# Side-chain changes in an antibody against a type III secretion protein

A tyrosine on one strand of the target, a type III secretion protein from Enterobacterales, lay where both chains of an antibody Fv could reach it. All structures and changes in binding described here were computed, not measured.

Target: MMTNFPDAVQQLFRRLSLEEPKDNSGLVSLKVGEQGIHITEYPKNKILMFCHIDQAKIDGIPVLFQQNMFSEISLKPILAQEDVNHDWVLWNRQDLNKSSVESLYQQLELLSYSSDQILSGDVTAGKKIPSQGMTMSTRHWYQS

Starting Fv: VH: QITLKESGPTLVKPTQTLTLTCTVSGFSLTSYDVHWIRQPPGKALEWLGVIYFDGDKEYNAAFMSRLTITKDNSKNQVVLTMNNMDPVDTATYYCARDTGLRFVFVYWGQGTLVTVSS VL: DIQMTQSPSSLSASVGDRVTITCKASQDIYKYLAWYQQKPGKAPKLLIYDATNRVTGVPDRFSGSGYGTDFTFTISSLQPEDIATYFCQQAFSAPFTFGQGTKLEIK

Predicted structure:
Amino acid sequence: MMTNFPDAVQQLFRRLSLEEPKDNSGLVSLKVGEQGIHITEYPKNKILMFCHIDQAKIDGIPVLFQQNMFSEISLKPILAQEDVNHDWVLWNRQDLNKSSVESLYQQLELLSYSSDQILSGDVTAGKKIPSQGMTMSTRHWYQS
Amino acid sequence: QITLKESGPTLVKPTQTLTLTCTVSGFSLTSYDVHWIRQPPGKALEWLGVIYFDGDKEYNAAFMSRLTITKDNSKNQVVLTMNNMDPVDTATYYCARDTGLRFVFVYWGQGTLVTVSS
Amino acid sequence: DIQMTQSPSSLSASVGDRVTITCKASQDIYKYLAWYQQKPGKAPKLLIYDATNRVTGVPDRFSGSGYGTDFTFTISSLQPEDIATYFCQQAFSAPFTFGQGTKLEIK
């Protein structure tokens, strides 16, 4: 149960074995391989995580994949094109005040896993994303 | 093509309950949030509330005691219910969609003028 | 609630003039400021998001600047079709709040 965004970031970074960010700008970024994932509080009391997806990768995948990725409940990544700039973004969101370090970790891992599936082009109908309690492959996170 | 359209009564008597329906097309209510915003004649826009893609809701505290927003994802409908209407609630009522990551409103319904008078 | 104070309330200018409208937030909203154009009887049209970014398709004569609490909207060379009311909106925290607007007229 988190009380504010800096506390949430601190606990998440400890869970990832990373040094706490020095910047208090309200936007933090992480990398695994070439993948950049951004974390912010927006709107207030919501934890938003997102990453950009290259248009070329979008053209190569089924658009309906995101609808088959989850049960209908929490942390579902959404693949969408922003209307204001036409950029493709993969994102998910949860309530800060109902979150825990493990739910934040799960949010990050699910987003990263979904991004990997899109970027690899290895998406198939019916393929499940790891559910709660499943261990995803070890990821090497670092600050960008 | 993304569209939103408000429907419901245009005349309501004081103390009655207003119910407006926003019918959406071109996007899924399971992927985007929908907001209700009103504009009294000649005045600034007022944000009333939002129903999020996952069904969670948030209301402007000024209206929270008499405002309910619900949706039916399969019917592409978002419903505003506002109890105990007063002449000061006379306004054009809009439903609007944000961009997903930014709470700025790109798609608006045409709006419906609701007049509250005896 | 975050109060948005906009000035001037009305403005009269000639075609080709540079027009400037300001918006002040009652607390830090970082870059989360939008500008809208609204013509009579129509829903608002979003012009600028994140304080400085034009929505795709919006003419280059429209621009925004600012960060934190003080924001400026500029029309570099006023055109006849720019007659409208312009207003800001903070997009940082619910309830999302709007300025009262600036009514722009061509003289």

Numbering runs sequentially along each chain. Besides that tyrosine, Y42, the target offered nonpolar surface at V84 and W91 and charges at E82, D83 and R93.

## 1. Heavy-chain F103->P

Heavy-chain F103->P, in CDR-H3, gave a predicted gain and became the current lead. Proline still rested against target Y42 and P43, though the backbone hydrogen bond to Y42 disappeared. Heavy-chain G100 gained a backbone hydrogen bond to target R93, and heavy-chain R102 reached target Y42. Removing the bulky phenyl ring may have let the loop settle.

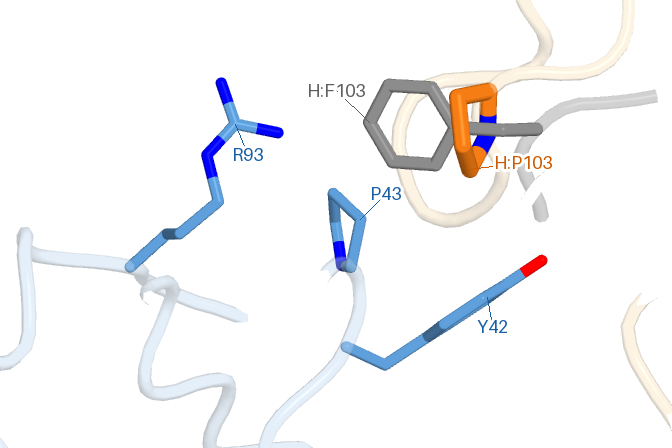
Heavy-chain F103->P, with the old side chain gray, the new one orange, and target Y42, P43 and R93 blue. Here and below, any dashes link polar atoms that lie close in one sampled model; the description keeps to bonds found in a majority of the models.

## 2. Light-chain V55->Q

Light-chain V55->Q, in CDR-L2, was predicted to impair binding severely and was dropped. Both side chains lay against target V84, so the contacts alone did not explain the loss. Glutamine's polar amide may be costly to bury beside a nonpolar valine.

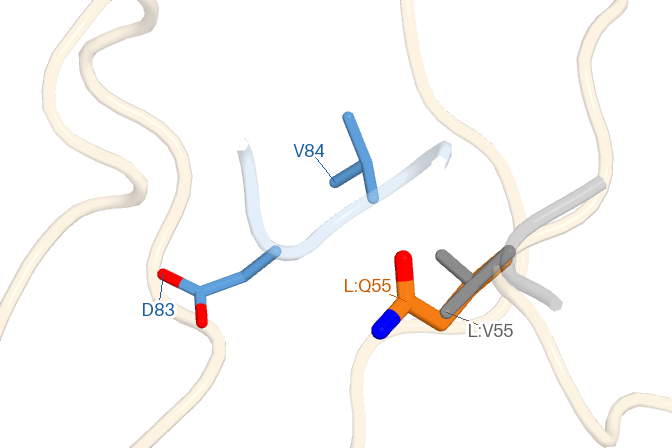
Light-chain V55->Q beside target D83 and V84.

## 3. Heavy-chain Y32->S

Heavy-chain Y32->S, in CDR-H1, outperformed the current lead in silico and was carried forward. Tyrosine had only grazed target A80, and serine made no lasting contact. Heavy-chain V106 gained packing against target V84, while heavy-chain Y107 lost its hydrogen bond to target D83. The ring may have taken up room while contributing little.

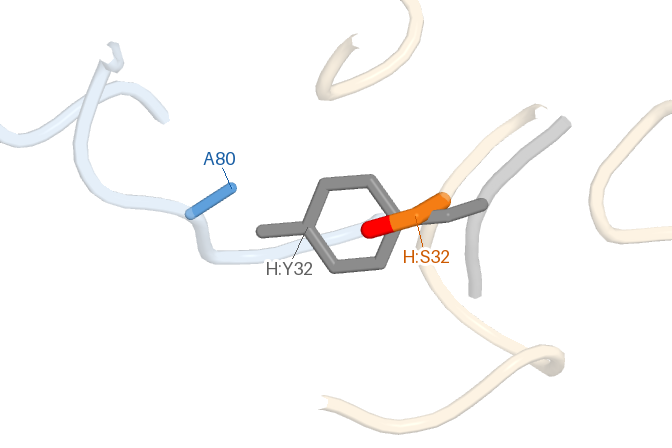
Heavy-chain Y32->S near target A80.

## 4. Heavy-chain R102->Y + light-chain A91->R

Heavy-chain R102->Y + light-chain A91->R produced a large predicted loss, and neither was kept. In CDR-H3, tyrosine lay against target E82 and V84 but could not reproduce arginine's salt bridge to E82. The new CDR-L3 arginine hydrogen-bonded to target Y42. Heavy-chain G100 lost its bond to target R93, and heavy-chain L101 left target L48 and W91 for F50. Either change could have unsettled the loop.

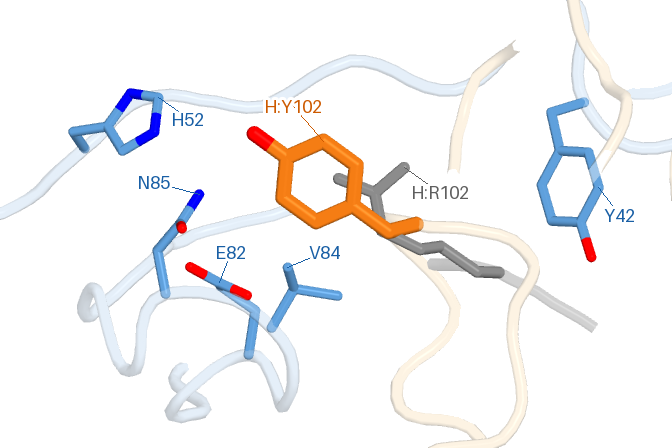
Heavy-chain R102->Y among target Y42, H52, E82, V84 and N85.

## 5. Heavy-chain G100->P

Heavy-chain G100->P, in CDR-H3, was predicted to be harmless, leaving the current lead in place. Glycine's backbone hydrogen bond to target R93 gave way to proline packing against E82, V89 and W91. Heavy-chain L101 again moved from target L48 and W91 to F50. The new contacts apparently balanced those lost.

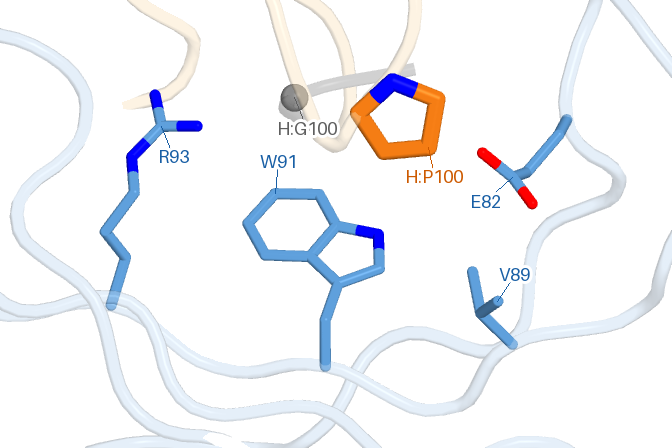
Heavy-chain G100->P with target E82, V89, W91 and R93.

## 6. Heavy-chain P103->T

Heavy-chain P103->T left predicted binding about the same and was not adopted. Threonine replaced proline's packing on target Y42 and P43 with backbone and side-chain hydrogen bonds to Y42. That tyrosine also gained a bond to the light-chain A91 backbone but lost contact with heavy-chain R102. Since threonine served as well as proline, compactness probably mattered more here than rigidity.

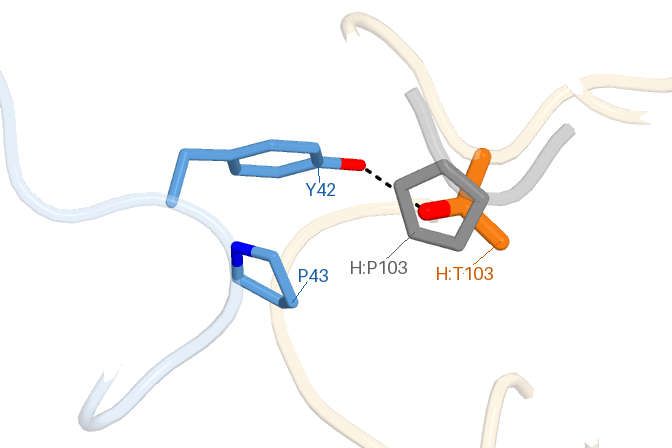
Heavy-chain P103->T beside target Y42 and P43.

## 7. Heavy-chain R97->Y

Heavy-chain R97->Y, at the base of CDR-H3, underperformed the current lead by a wide margin in silico and was discarded. Arginine had formed a salt bridge with target D83, whereas tyrosine merely leaned on it. A neutral ring was probably a poor partner for this negatively charged loop residue.

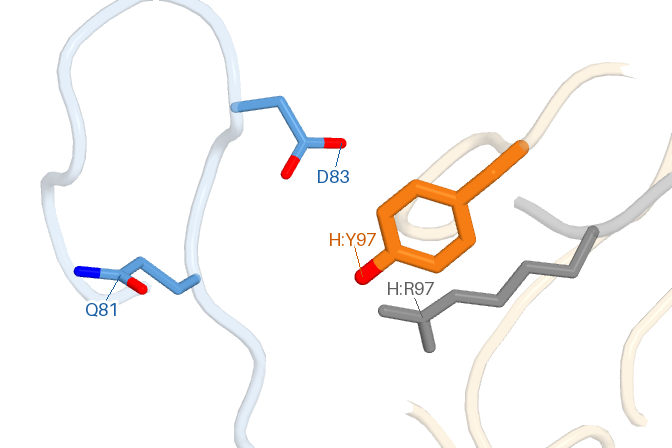
Heavy-chain R97->Y near target Q81 and D83.

## 8. Heavy-chain Y52->W + E58->Y

Heavy-chain Y52->W + E58->Y, both in CDR-H2, was predicted to be very harmful and was set aside. Tryptophan kept tyrosine's contact with target K46 and added P43, while heavy-chain position 58 had no steady contact before or after. These contacts did not account for the loss. Crowding by the larger ring or removal of glutamate's charge could have contributed.

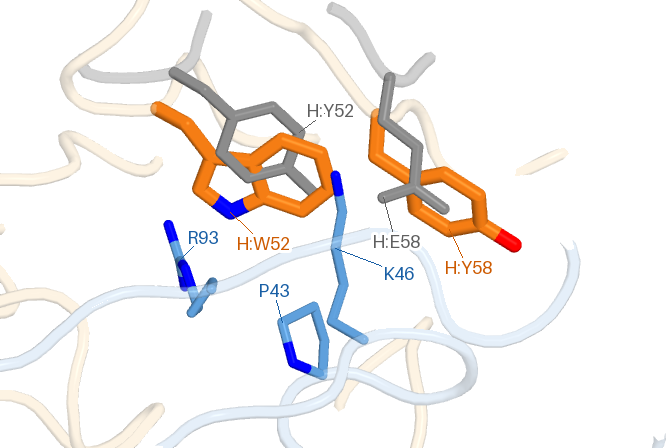
Heavy-chain Y52->W + E58->Y with target P43, K46 and R93.

## 9. Heavy-chain T30->Q

Heavy-chain T30->Q, in CDR-H1, brought neither a predicted gain nor a loss, so threonine stayed. Its backbone hydrogen bond to target K76 was replaced by glancing contacts between glutamine and target N68, K76 and I78. That bond therefore seemed dispensable.

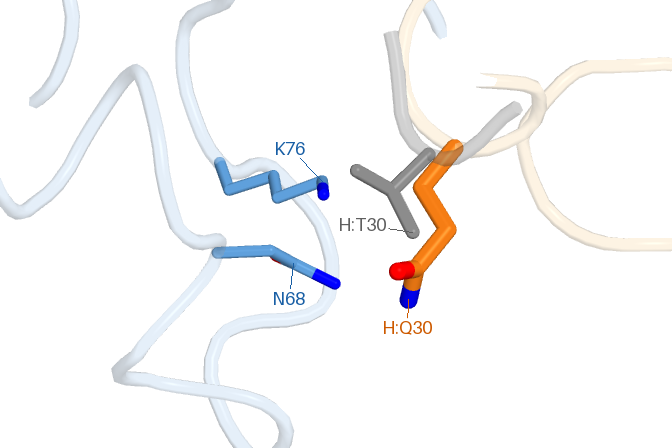
Heavy-chain T30->Q near target N68 and K76.

## 10. Heavy-chain Y52->P

Heavy-chain Y52->P roughly matched the current lead in silico and was not retained. Tyrosine had lain against target K46, but proline made no persistent contact. Packing on this flexible lysine appeared to be worth little.

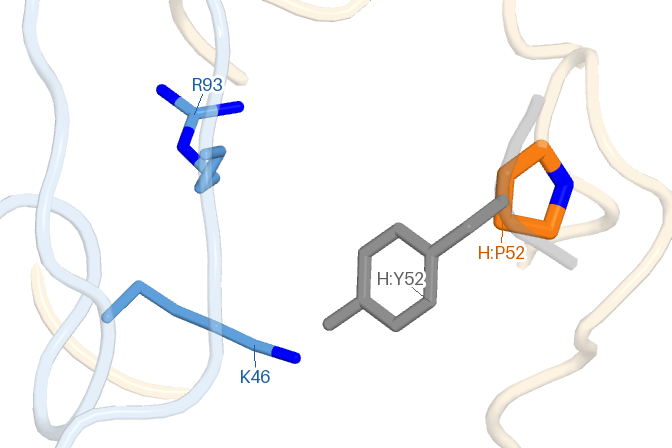
Heavy-chain Y52->P with target K46 and R93.

## 11. Light-chain A91->V

Light-chain A91->V was predicted to be harmless, and the current lead stood. Alanine had brushed target Y42 and P43, whereas valine held no steady contact. Elsewhere, heavy-chain L101 reached target F50, heavy-chain V104 met target V84, and light-chain Y30 met target G26. The added contacts apparently offered no net benefit.

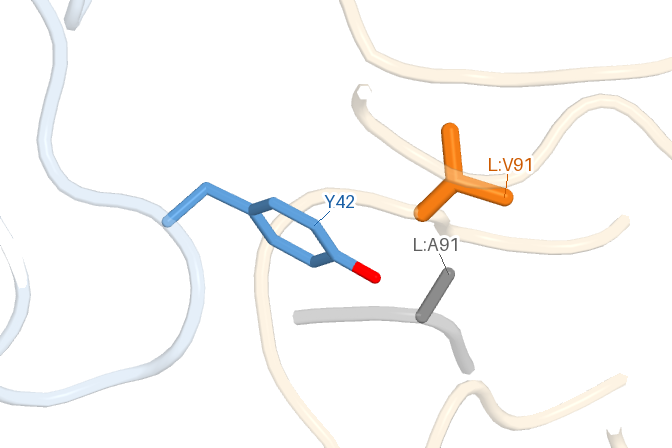
Light-chain A91->V near target Y42.

## 12. Heavy-chain R102->Y

Heavy-chain R102->Y alone was predicted to impair binding and was rejected. Tyrosine preserved packing on target Y42 and added V84, but the salt bridge to E82 became a hydrogen bond. This suggested that the glutamate preferred a charged partner. The loss was smaller than in variant 4, implying that light-chain A91->R had added harm in that pairing.

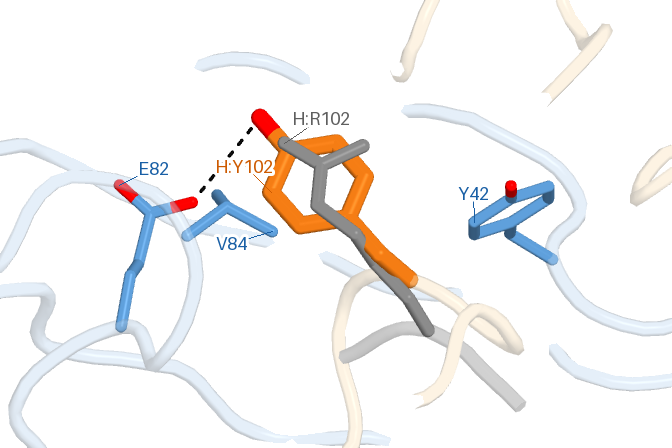
Heavy-chain R102->Y among target Y42, E82 and V84.

## 13. Heavy-chain Y52->L

Heavy-chain Y52->L was neutral in silico and was not carried forward. Leucine touched target P43 in place of K46. Heavy-chain D98 gained a hydrogen bond to target Y42 as heavy-chain R102 lost its packing there. Heavy-chain L101 and light-chain Y30 reached target F50 and N24, respectively. Like proline, leucine suggested that this position needed no aromatic ring.

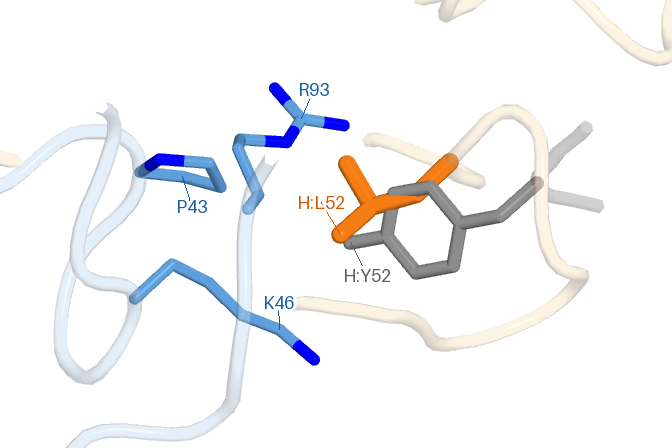
Heavy-chain Y52->L with target P43, K46 and R93.

## 14. Heavy-chain F53->L + light-chain Y30->S

Heavy-chain F53->L + light-chain Y30->S was predicted to improve binding and became the current lead. In CDR-H2, phenylalanine had touched target I78, W91 and R93, of which leucine kept only W91. The CDR-L1 position had no stable contact with either side chain, while light-chain A91 settled against target Y42. Smaller residues may have eased the fit, but the contacts offered no clear explanation, and neither change was tested alone.

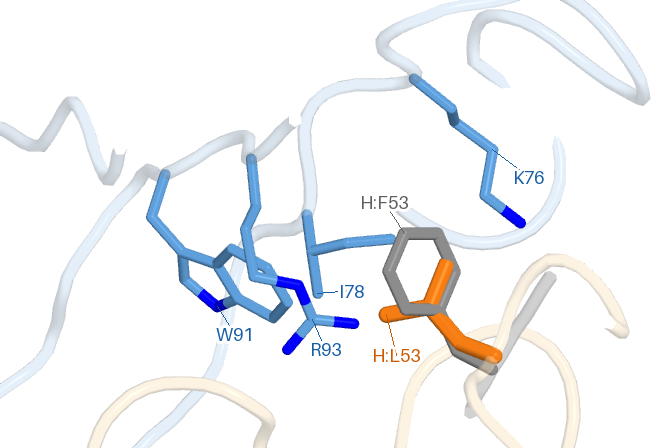
Heavy-chain F53->L among target K76, I78, W91 and R93.

## 15. Heavy-chain G100->R

Heavy-chain G100->R gave a predicted loss, so glycine remained. Arginine lay against target W91, and the backbone bond to R93 vanished. Heavy-chain L101 traded target W91 for F50, heavy-chain Y52 replaced P103 against target P43, and heavy-chain D98 bonded to target Y42. Heavy-chain R102 also lost its salt bridge to target E82. Because proline had given up the R93 bond harmlessly, the broken salt bridge was the likelier cause.

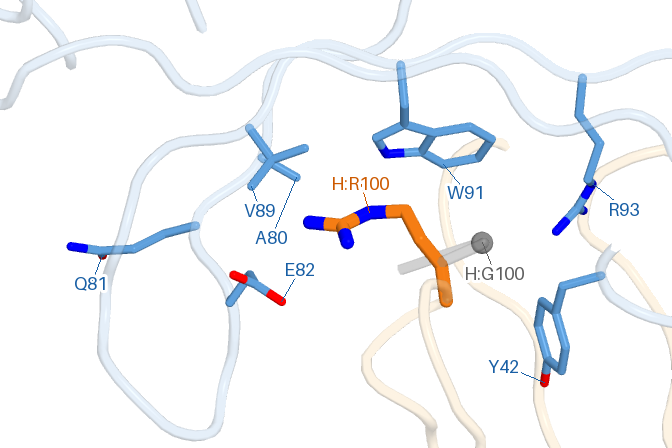
Heavy-chain G100->R with target residues including Y42, E82, W91 and R93.

## The final design and what the target favors

Variant 14 was the best overall and far outperformed the start in silico. It carried heavy-chain Y32->S + F53->L + F103->P and light-chain Y30->S.

Final Fv: VH: QITLKESGPTLVKPTQTLTLTCTVSGFSLTSSDVHWIRQPPGKALEWLGVIYLDGDKEYNAAFMSRLTITKDNSKNQVVLTMNNMDPVDTATYYCARDTGLRPVFVYWGQGTLVTVSS VL: DIQMTQSPSSLSASVGDRVTITCKASQDISKYLAWYQQKPGKAPKLLIYDATNRVTGVPDRFSGSGYGTDFTFTISSLQPEDIATYFCQQAFSAPFTFGQGTKLEIK

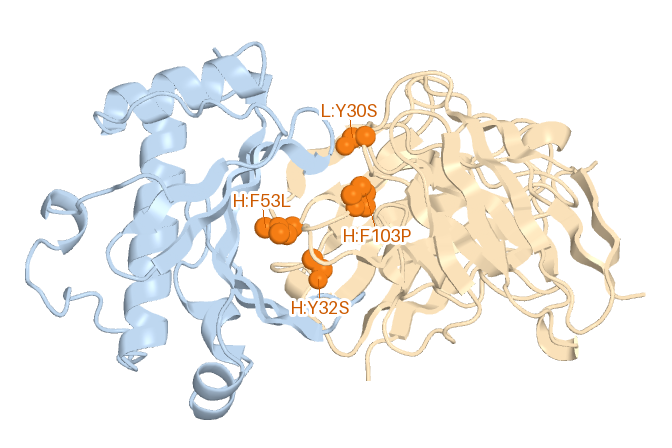
The final complex, with the target pale blue, the binder pale orange and side chains that differ from the start as orange spheres.

The predictions favor arginines at heavy-chain 97 and 102, paired with target D83 and E82, and a small nonpolar residue at light-chain 55 against target V84. In the modelled interface, heavy-chain L101 covered target L48, V89 and W91, heavy-chain D33 paired with target R93, and light-chain Y49 and T56 hydrogen-bonded to target N85 and V84, although none of these binder positions was varied.

Around this core, the predictions favor compact side chains: proline or threonine at heavy-chain 103 beside target Y42, serine at heavy-chain 32, glycine or proline at heavy-chain 100, and alanine or valine at light-chain 91. Heavy-chain L53 and light-chain S30 are supported only as a pair, while heavy-chain 30 and 52 tolerated the single changes tried. The predictions argue against replacing either salt-bridging arginine with tyrosine, placing glutamine at light-chain 55 or arginine at heavy-chain 100, and combining heavy-chain W52 with Y58.